Designing a minibinder against a Streptomyces NUDIX protein

The target was a NUDIX domain-containing protein from an unclassified Streptomyces, and the sequence used may be just one domain of it.

Target sequence: MTSWPRRVGCLWLILDAQGRLLIVEPVHKPGQFQLVGGSAEMDEPPHVAAVREGREEIGLTMVPHTLLCLDYAPANPTRGSTEGYNLVYFHRLQADEAINLNAGTPAGETPELLSYRLLYPEQLDKFCQPYQVRRIRAALAALDDAQERGYLFVGRPVTAA

The starting design was a minibinder of 85 residues: HHHRDDDDENSPENRGLTEEEKHDKIVLTMLTRLRELIEDGTPDALKQAQQLFNASRNYMQAQDIQNAALIALFDKLAVMLKAAQ

Modelled complex:
Amino acid sequence: MTSWPRRVGCLWLILDAQGRLLIVEPVHKPGQFQLVGGSAEMDEPPHVAAVREGREEIGLTMVPHTLLCLDYAPANPTRGSTEGYNLVYFHRLQADEAINLNAGTPAGETPELLSYRLLYPEQLDKFCQPYQVRRIRAALAALDDAQERGYLFVGRPVTAA
Amino acid sequence: HHHRDDDDENSPENRGLTEEEKHDKIVLTMLTRLRELIEDGTPDALKQAQQLFNASRNYMQAQDIQNAALIALFDKLAVMLKAAQ
């Protein structure tokens, strides 16, 4: 092995027609919310993983046309997370789309999610960890202005000197 | 496999648990949220409650949950959910 592996998170920023953001509560982190999505598997392209995760977690087939940002996260041994990149794709909920949590969870396997919320962006601080709030706000900014699309370090833009 | 960027079974809070204790912890987490969703009572909360109830029942059956307190809580929540609809 000549290079160090990185986990690739494939996440969705999802807005409804009212501008509310969909966030989900993982079963292993009750009370903590984050974007829909999960890690790409071995030899799985990130856009394929994003589609799979949308189907599994909320029962929607979303098309990853728009990449809003890539966010590097260092390993966090306290939370048990590994070093990786998180790609944030965009989807606008259509009027005929309903959220069906854990839609792809096989019978008898642990469901990934407890609940979801639709929240306006100013409400995020009460539900998400600070790095998640920064990531989401950067993705929202990139949605409004394509020149804001780019690389983040733990949700913070990096400027060239 | 890794569906979330910060969670796996080897997290610090899961070290040292038996498989039965891990299953019980998951069930308790689901039933605790289920109760809160039922008590919220809004249409969206009750829709989520029905989905979580179905997931909880399927998981408890598949893992053959024997914990009497969890079974009793599940049965109580089933009655509460039916009454809320």

The site centered on a target loop running from Gly108 to Leu113, the strand continuing from it through Tyr116, and the neighboring stretch from Glu25 to Gly31. Two binder helices lay against this surface, while the binder's charged N-terminal tail reached toward the target's Gln34, Glu57 and Arg135.

All structures and outcomes here were computed rather than measured, with each change in binding reflecting how a structure prediction model rated the interface. A script chose the edits, and each mutant was made from and compared with the best design so far, called the reference.

1. Q63E underperformed the starting design in silico. Gln63, on the binder's second helix, had formed a hydrogen bond to the backbone of the target's Gly108. The mutant could not be placed on the target with confidence, so its contacts were unknown. Glutamate has nearly the shape of glutamine but cannot donate a hydrogen bond, and its negative charge may have been unwelcome near the target's Glu109.

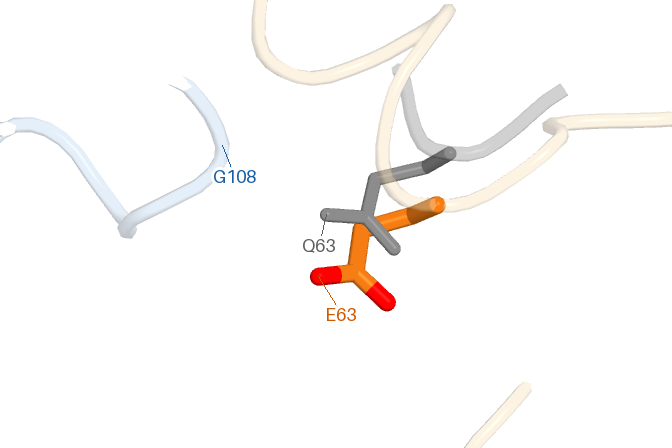
Q63E beside the target's Gly108, with the old side chain in gray, the new one in orange and the target in blue. Here and below, any dashes link polar atoms that lie close in one sampled model; some don't hold up in repeat predictions, and the text doesn't count them.

2. R4H scored about level with the reference. In the binder's tail, Arg4 had rested against the target's Gln34, hydrogen bonded to the backbone of Leu35 and Gly37, and formed a salt bridge with Glu57. The shorter, mostly neutral histidine only grazed the target's Gly38 and Ser39. Giving up so much at no clear cost suggested that the arginine mattered less than its contacts implied.

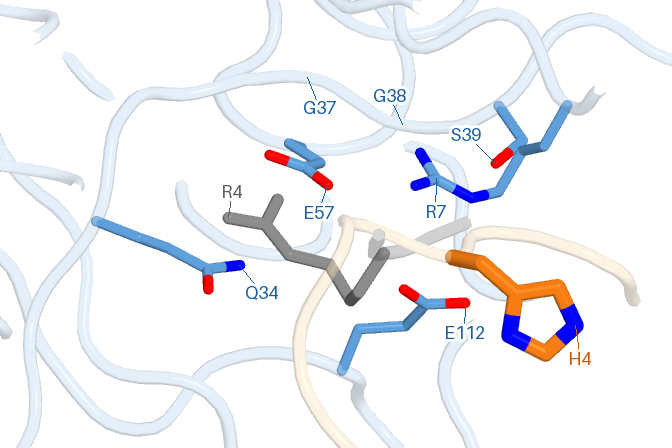
R4H among target residues including Gln34, Gly37, Gly38, Ser39 and Glu57.

3. Y59I was expected to be a much stronger binder, and it became the reference. On the second helix, isoleucine lay against the target's Glu109 and Thr110, just as tyrosine had. Elsewhere, the binder's Glu9 picked up contact with the target's His28, and the binder's Ile26 with the target's Val27. Meanwhile, the binder's Gln51 and Gln63 lost their hydrogen bonds to the target backbone. A smaller side chain may have let the helices settle differently in this design, but the contacts did not clearly account for so large a gain.

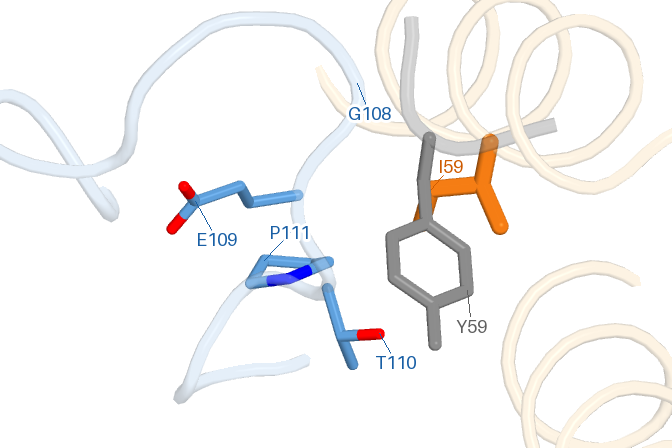
Y59I against the target's Gly108, Glu109, Thr110 and Pro111.

4. R4H, now made alongside Ile59, left predicted binding essentially unchanged. In this reference, the binder's Arg4 had sat against the target's Pro26, Glu112 and Leu113, with salt bridges to Glu57 and Glu112 and a hydrogen bond to the Glu112 backbone. Histidine merely brushed the target's Gln34 and Leu35, and the binder's Glu9 left the target's His28. The arginine's change of partners between models hinted at a tail with no single preferred position.

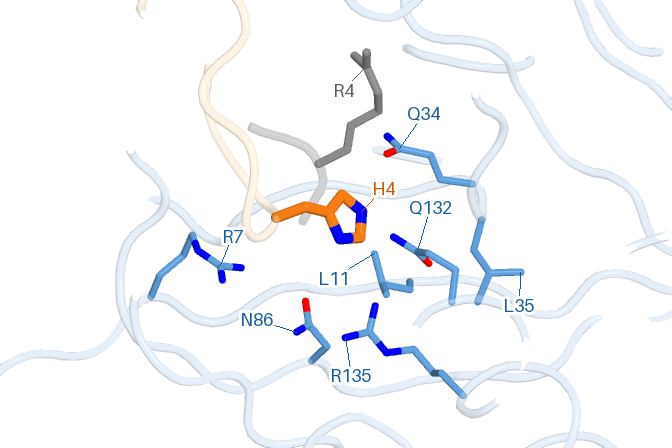
R4H with the old binder laid onto the new pose, near target residues including Gln34, Leu35 and Arg135.

5. E9F scored neither clearly above nor below the reference. Glu9, in the loop leading to the binder's first helix, had leaned on the target's His28. An aromatic ring can stack against histidine, but the phenylalanine made only glancing contact with it. Neither the acid nor the ring appeared to contribute much here.

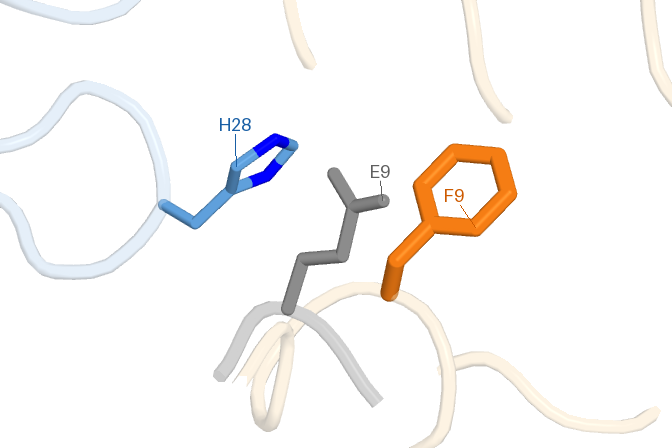
E9F next to the target's His28.

6. M30L outperformed the reference in silico and took its place, carrying Ile59 forward. On the binder's first helix, both methionine and leucine nestled against the target's Pro111 and Leu114. Leucine is similarly hydrophobic but branched and less flexible, so it may have fitted this nonpolar patch more snugly. There were also shifts elsewhere: the binder's Arg4 regained hydrogen bonds to the backbone of the target's Leu35 and Gly37, the binder's Asp6 formed a salt bridge with the target's Arg135, and the binder's Ile26 lost contact with the target's Val27.

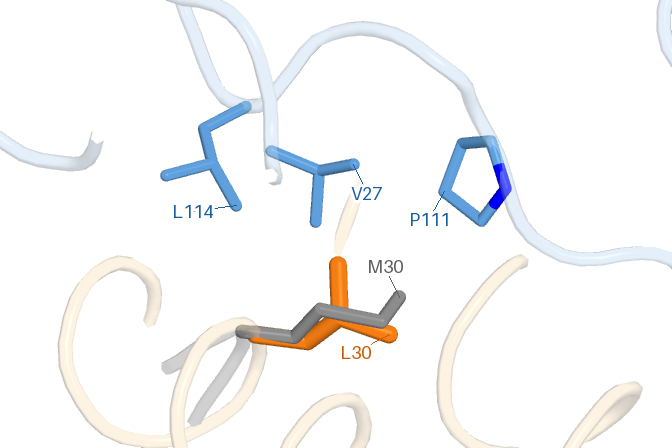
M30L beside the target's Val27, Pro111 and Leu114.

7. L52I scored far below the reference. Leu52, on the binder's second helix, had only lightly touched the target's Leu114, and the mutant yielded no reliable bound structure. So faint a contact did not explain the size of the drop. Isoleucine branches closer to the backbone than leucine and is less suited to helices, so it may have disturbed the binder's own packing just beneath the interface.

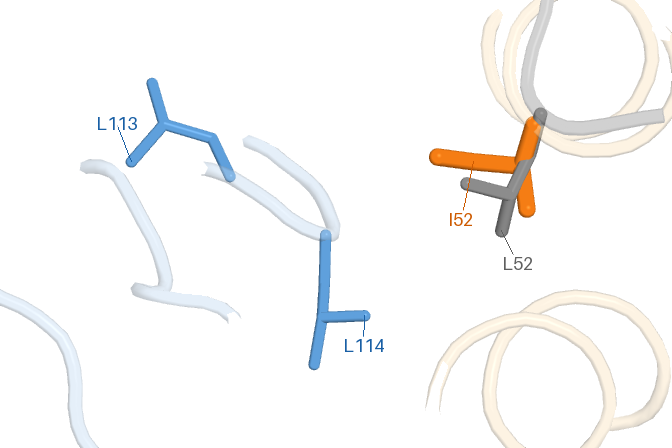
L52I near the target's Leu113 and Leu114.

8. With Q51H, the design was expected to be a much weaker binder. In the reference, Gln51 on the second helix had skimmed the target's Ile99, Asn100 and Leu101, whereas histidine kept only a faint contact with Asn100. That was a small visible change for a large loss. In the starting design, however, this glutamine had hydrogen bonded to the backbone of Ile99 and Leu101, so a flexible amide may have suited that stretch better than a rigid ring.

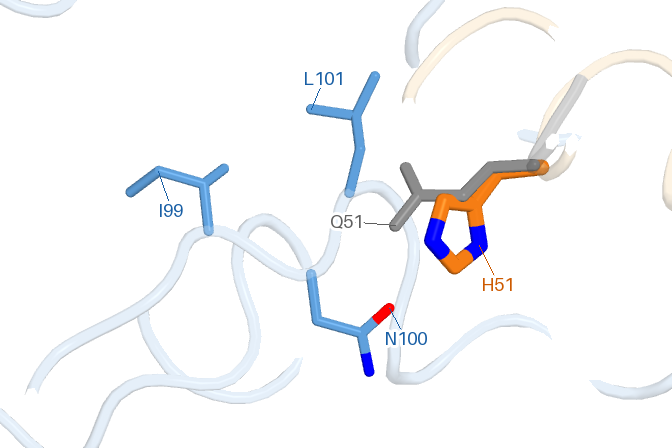
Q51H facing the target's Ile99, Asn100 and Leu101.

9. R33F underperformed by a wide margin in silico. Arg33, on the binder's first helix, had done double duty, forming a salt bridge with the target's Glu25 while lying against Leu114. With phenylalanine, the model could not settle on how the binder sat. The ring might offer nonpolar contact but cannot pair with an acid, so the lost salt bridge was a plausible cause, perhaps compounded by the ring's bulk.

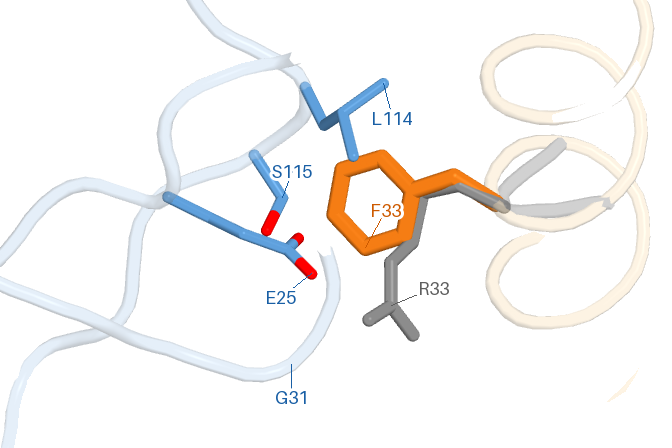
R33F laid onto the earlier design's pose, with the target's Glu25, Gly31, Leu114 and Ser115.

10. R4K was predicted to bind about as well as the reference. The binder's Arg4 had contacted the target's Gln34, hydrogen bonded with Leu35, Gly37 and Ser39, and paired with Glu57. Lysine kept the positive charge yet only skirted Gly38 and Ser39. The tail rearranged around it: His2 met the target's Glu41, Asp5 formed a salt bridge with the target's Lys29, and His3 lost a backbone hydrogen bond to the target's Ser39. The tail seemed able to trade contacts with little consequence.

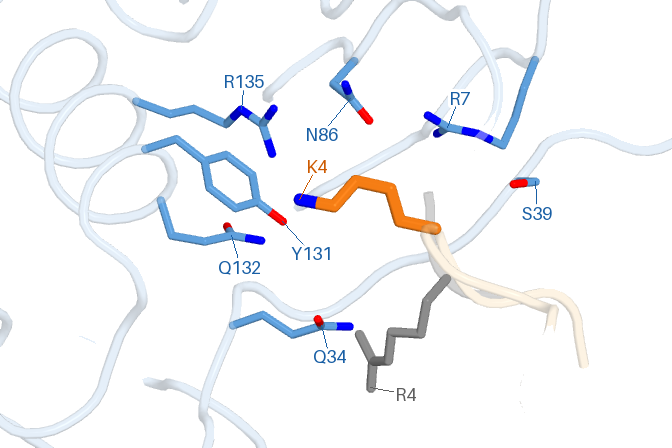
R4K among target residues including Gln34, Ser39, Tyr131 and Arg135.

11. I26L scored below the reference. Both side chains rested on the target's Thr110 from the binder's first helix, but the second helix changed its contacts. The binder's Ile59 came away from the target's Glu109 and Pro111, while its Leu52 and Asn58 settled onto the target's Leu114 and Gly108, respectively. Isoleucine's shape at position 26 may have helped seat the neighboring helix on the target loop.

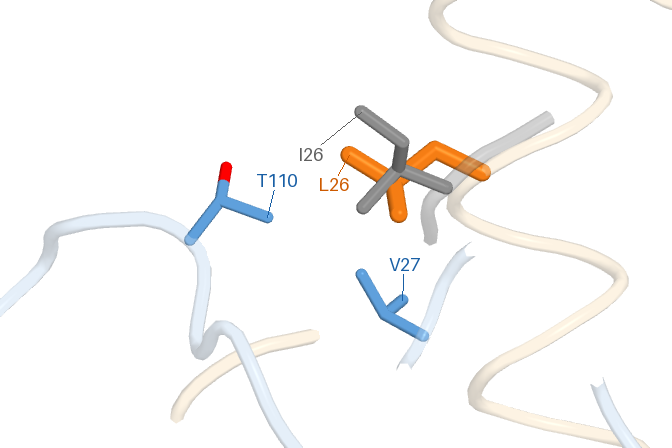
I26L beside the target's Val27 and Thr110.

12. R4H, this time in the design with Leu30 and Ile59, performed on a par with the reference in silico. Here histidine took over much of the arginine's role. It lay against the target's Gln34, Glu57 and Leu113, kept the hydrogen bond to the Gly37 backbone, and replaced the salt bridge to Glu57 with a hydrogen bond. Whether histidine engaged the target closely or hardly at all, the outcome had been the same.

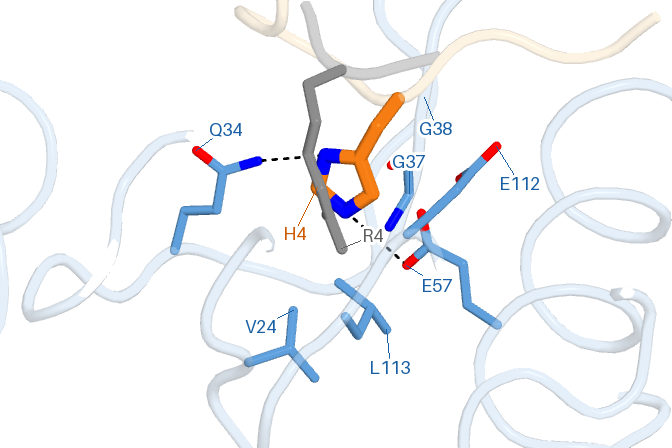
R4H among target residues including Gln34, Gly37, Glu57 and Leu113.

13. E9D made no clear difference to predicted binding. The binder's Glu9 had reached the target's His28, whereas aspartate, shorter by a carbon, held no consistent contact with the target. Elsewhere, the binder's Gln51 gained a hydrogen bond to the target's Asn100. As with phenylalanine, the result suggested that the contact from position 9 was dispensable.

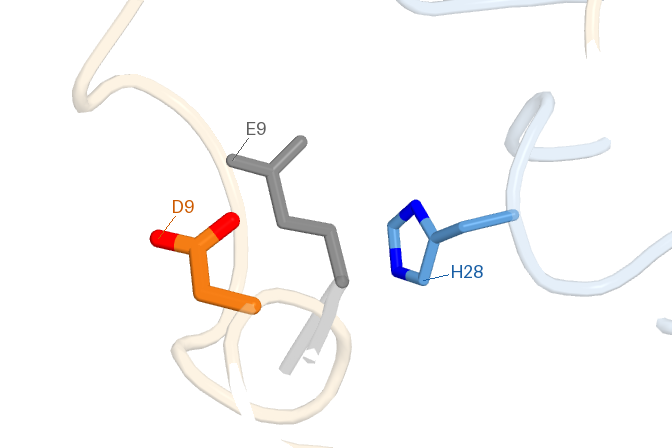
E9D near the target's His28.

14. I59Y scored above the reference and replaced it, restoring the original tyrosine while keeping Leu30. Isoleucine and tyrosine both covered the target's Glu109, Thr110 and Pro111. The binder's Thr29 and Leu30 gained contact with the target's Val27, and its Arg4 with the target's Pro26. The binder also lost salt bridges from Asp6 and Asp7 to the target's Arg135 and Lys29, respectively, and a contact from Gln48 to the target's Ser115. Isoleucine had been preferred alongside Met30 and tyrosine was now preferred alongside Leu30. Positions 30 and 59 both bordered the target's Pro111, so their fits may have been coupled, although variation between predictions could also have contributed.

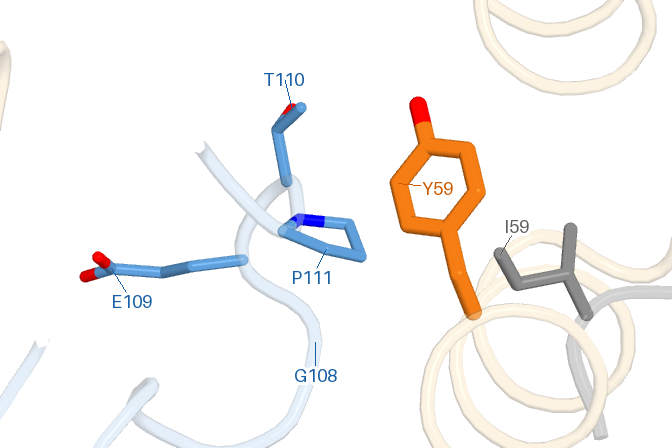
I59Y against the target's Gly108, Glu109, Thr110 and Pro111.

15. L30A was expected to be a weaker binder than the reference. The binder's Leu30 had pressed against the target's Val27 and Pro111, while alanine's methyl group just grazed Leu114. The truncation probably left the nonpolar patch underfilled. Together with the earlier methionine result, this pointed to a need for both hydrophobic bulk and a suitable shape.

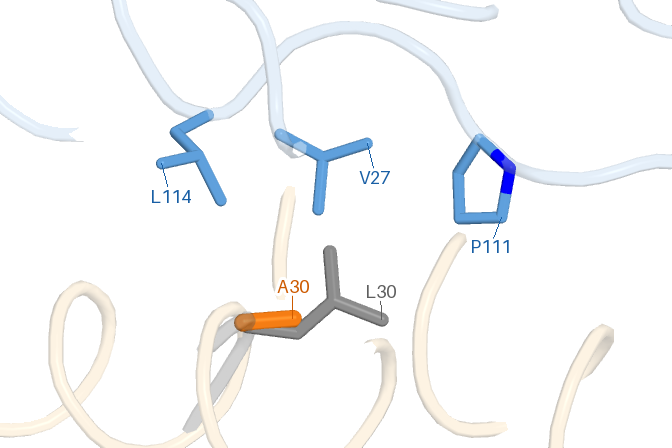
L30A beside the target's Val27, Pro111 and Leu114.

The best design overall was mutant 14. It scored far above the starting design and had a confidently predicted interface, yet with position 59 back to tyrosine, its only net edit was M30L.

Final sequence: HHHRDDDDENSPENRGLTEEEKHDKIVLTLLTRLRELIEDGTPDALKQAQQLFNASRNYMQAQDIQNAALIALFDKLAVMLKAAQ

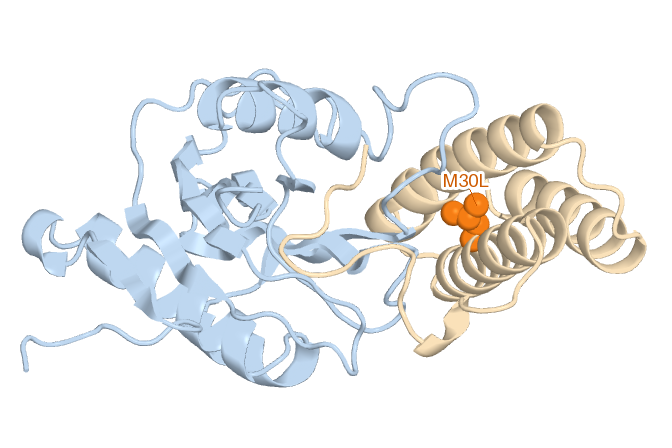
The whole final complex, with the target in pale blue, the binder in pale orange and the side chain that differs from the start as orange spheres.

The predictions favored a binder that covered the target's Val27, Thr110, Pro111 and Leu114 with well-fitted nonpolar side chains. That meant leucine at binder position 30 rather than methionine or alanine, isoleucine at 26 and leucine at 52. Position 59 lay along the target's Glu109 to Pro111, and tyrosine was preferred there once Leu30 was present.

Around this core, the predictions favored keeping the binder's Arg33 to pair with the target's Glu25, Gln51 to meet the backbone of the target's Ile99 and Leu101, and Gln63 for the backbone of the target's Gly108. The binder's Asp44 and Gln48 also hydrogen bonded to the target's Tyr116 in the final model, though neither was tested. The edits to avoid were a ring at 33 or 51, an acid at 63, a small side chain at 30, and swaps between leucine and isoleucine at 26 or 52. Binder positions 4 and 9 tolerated every substitution tried without a predicted gain, so the helices appeared to matter more to this target than the tail.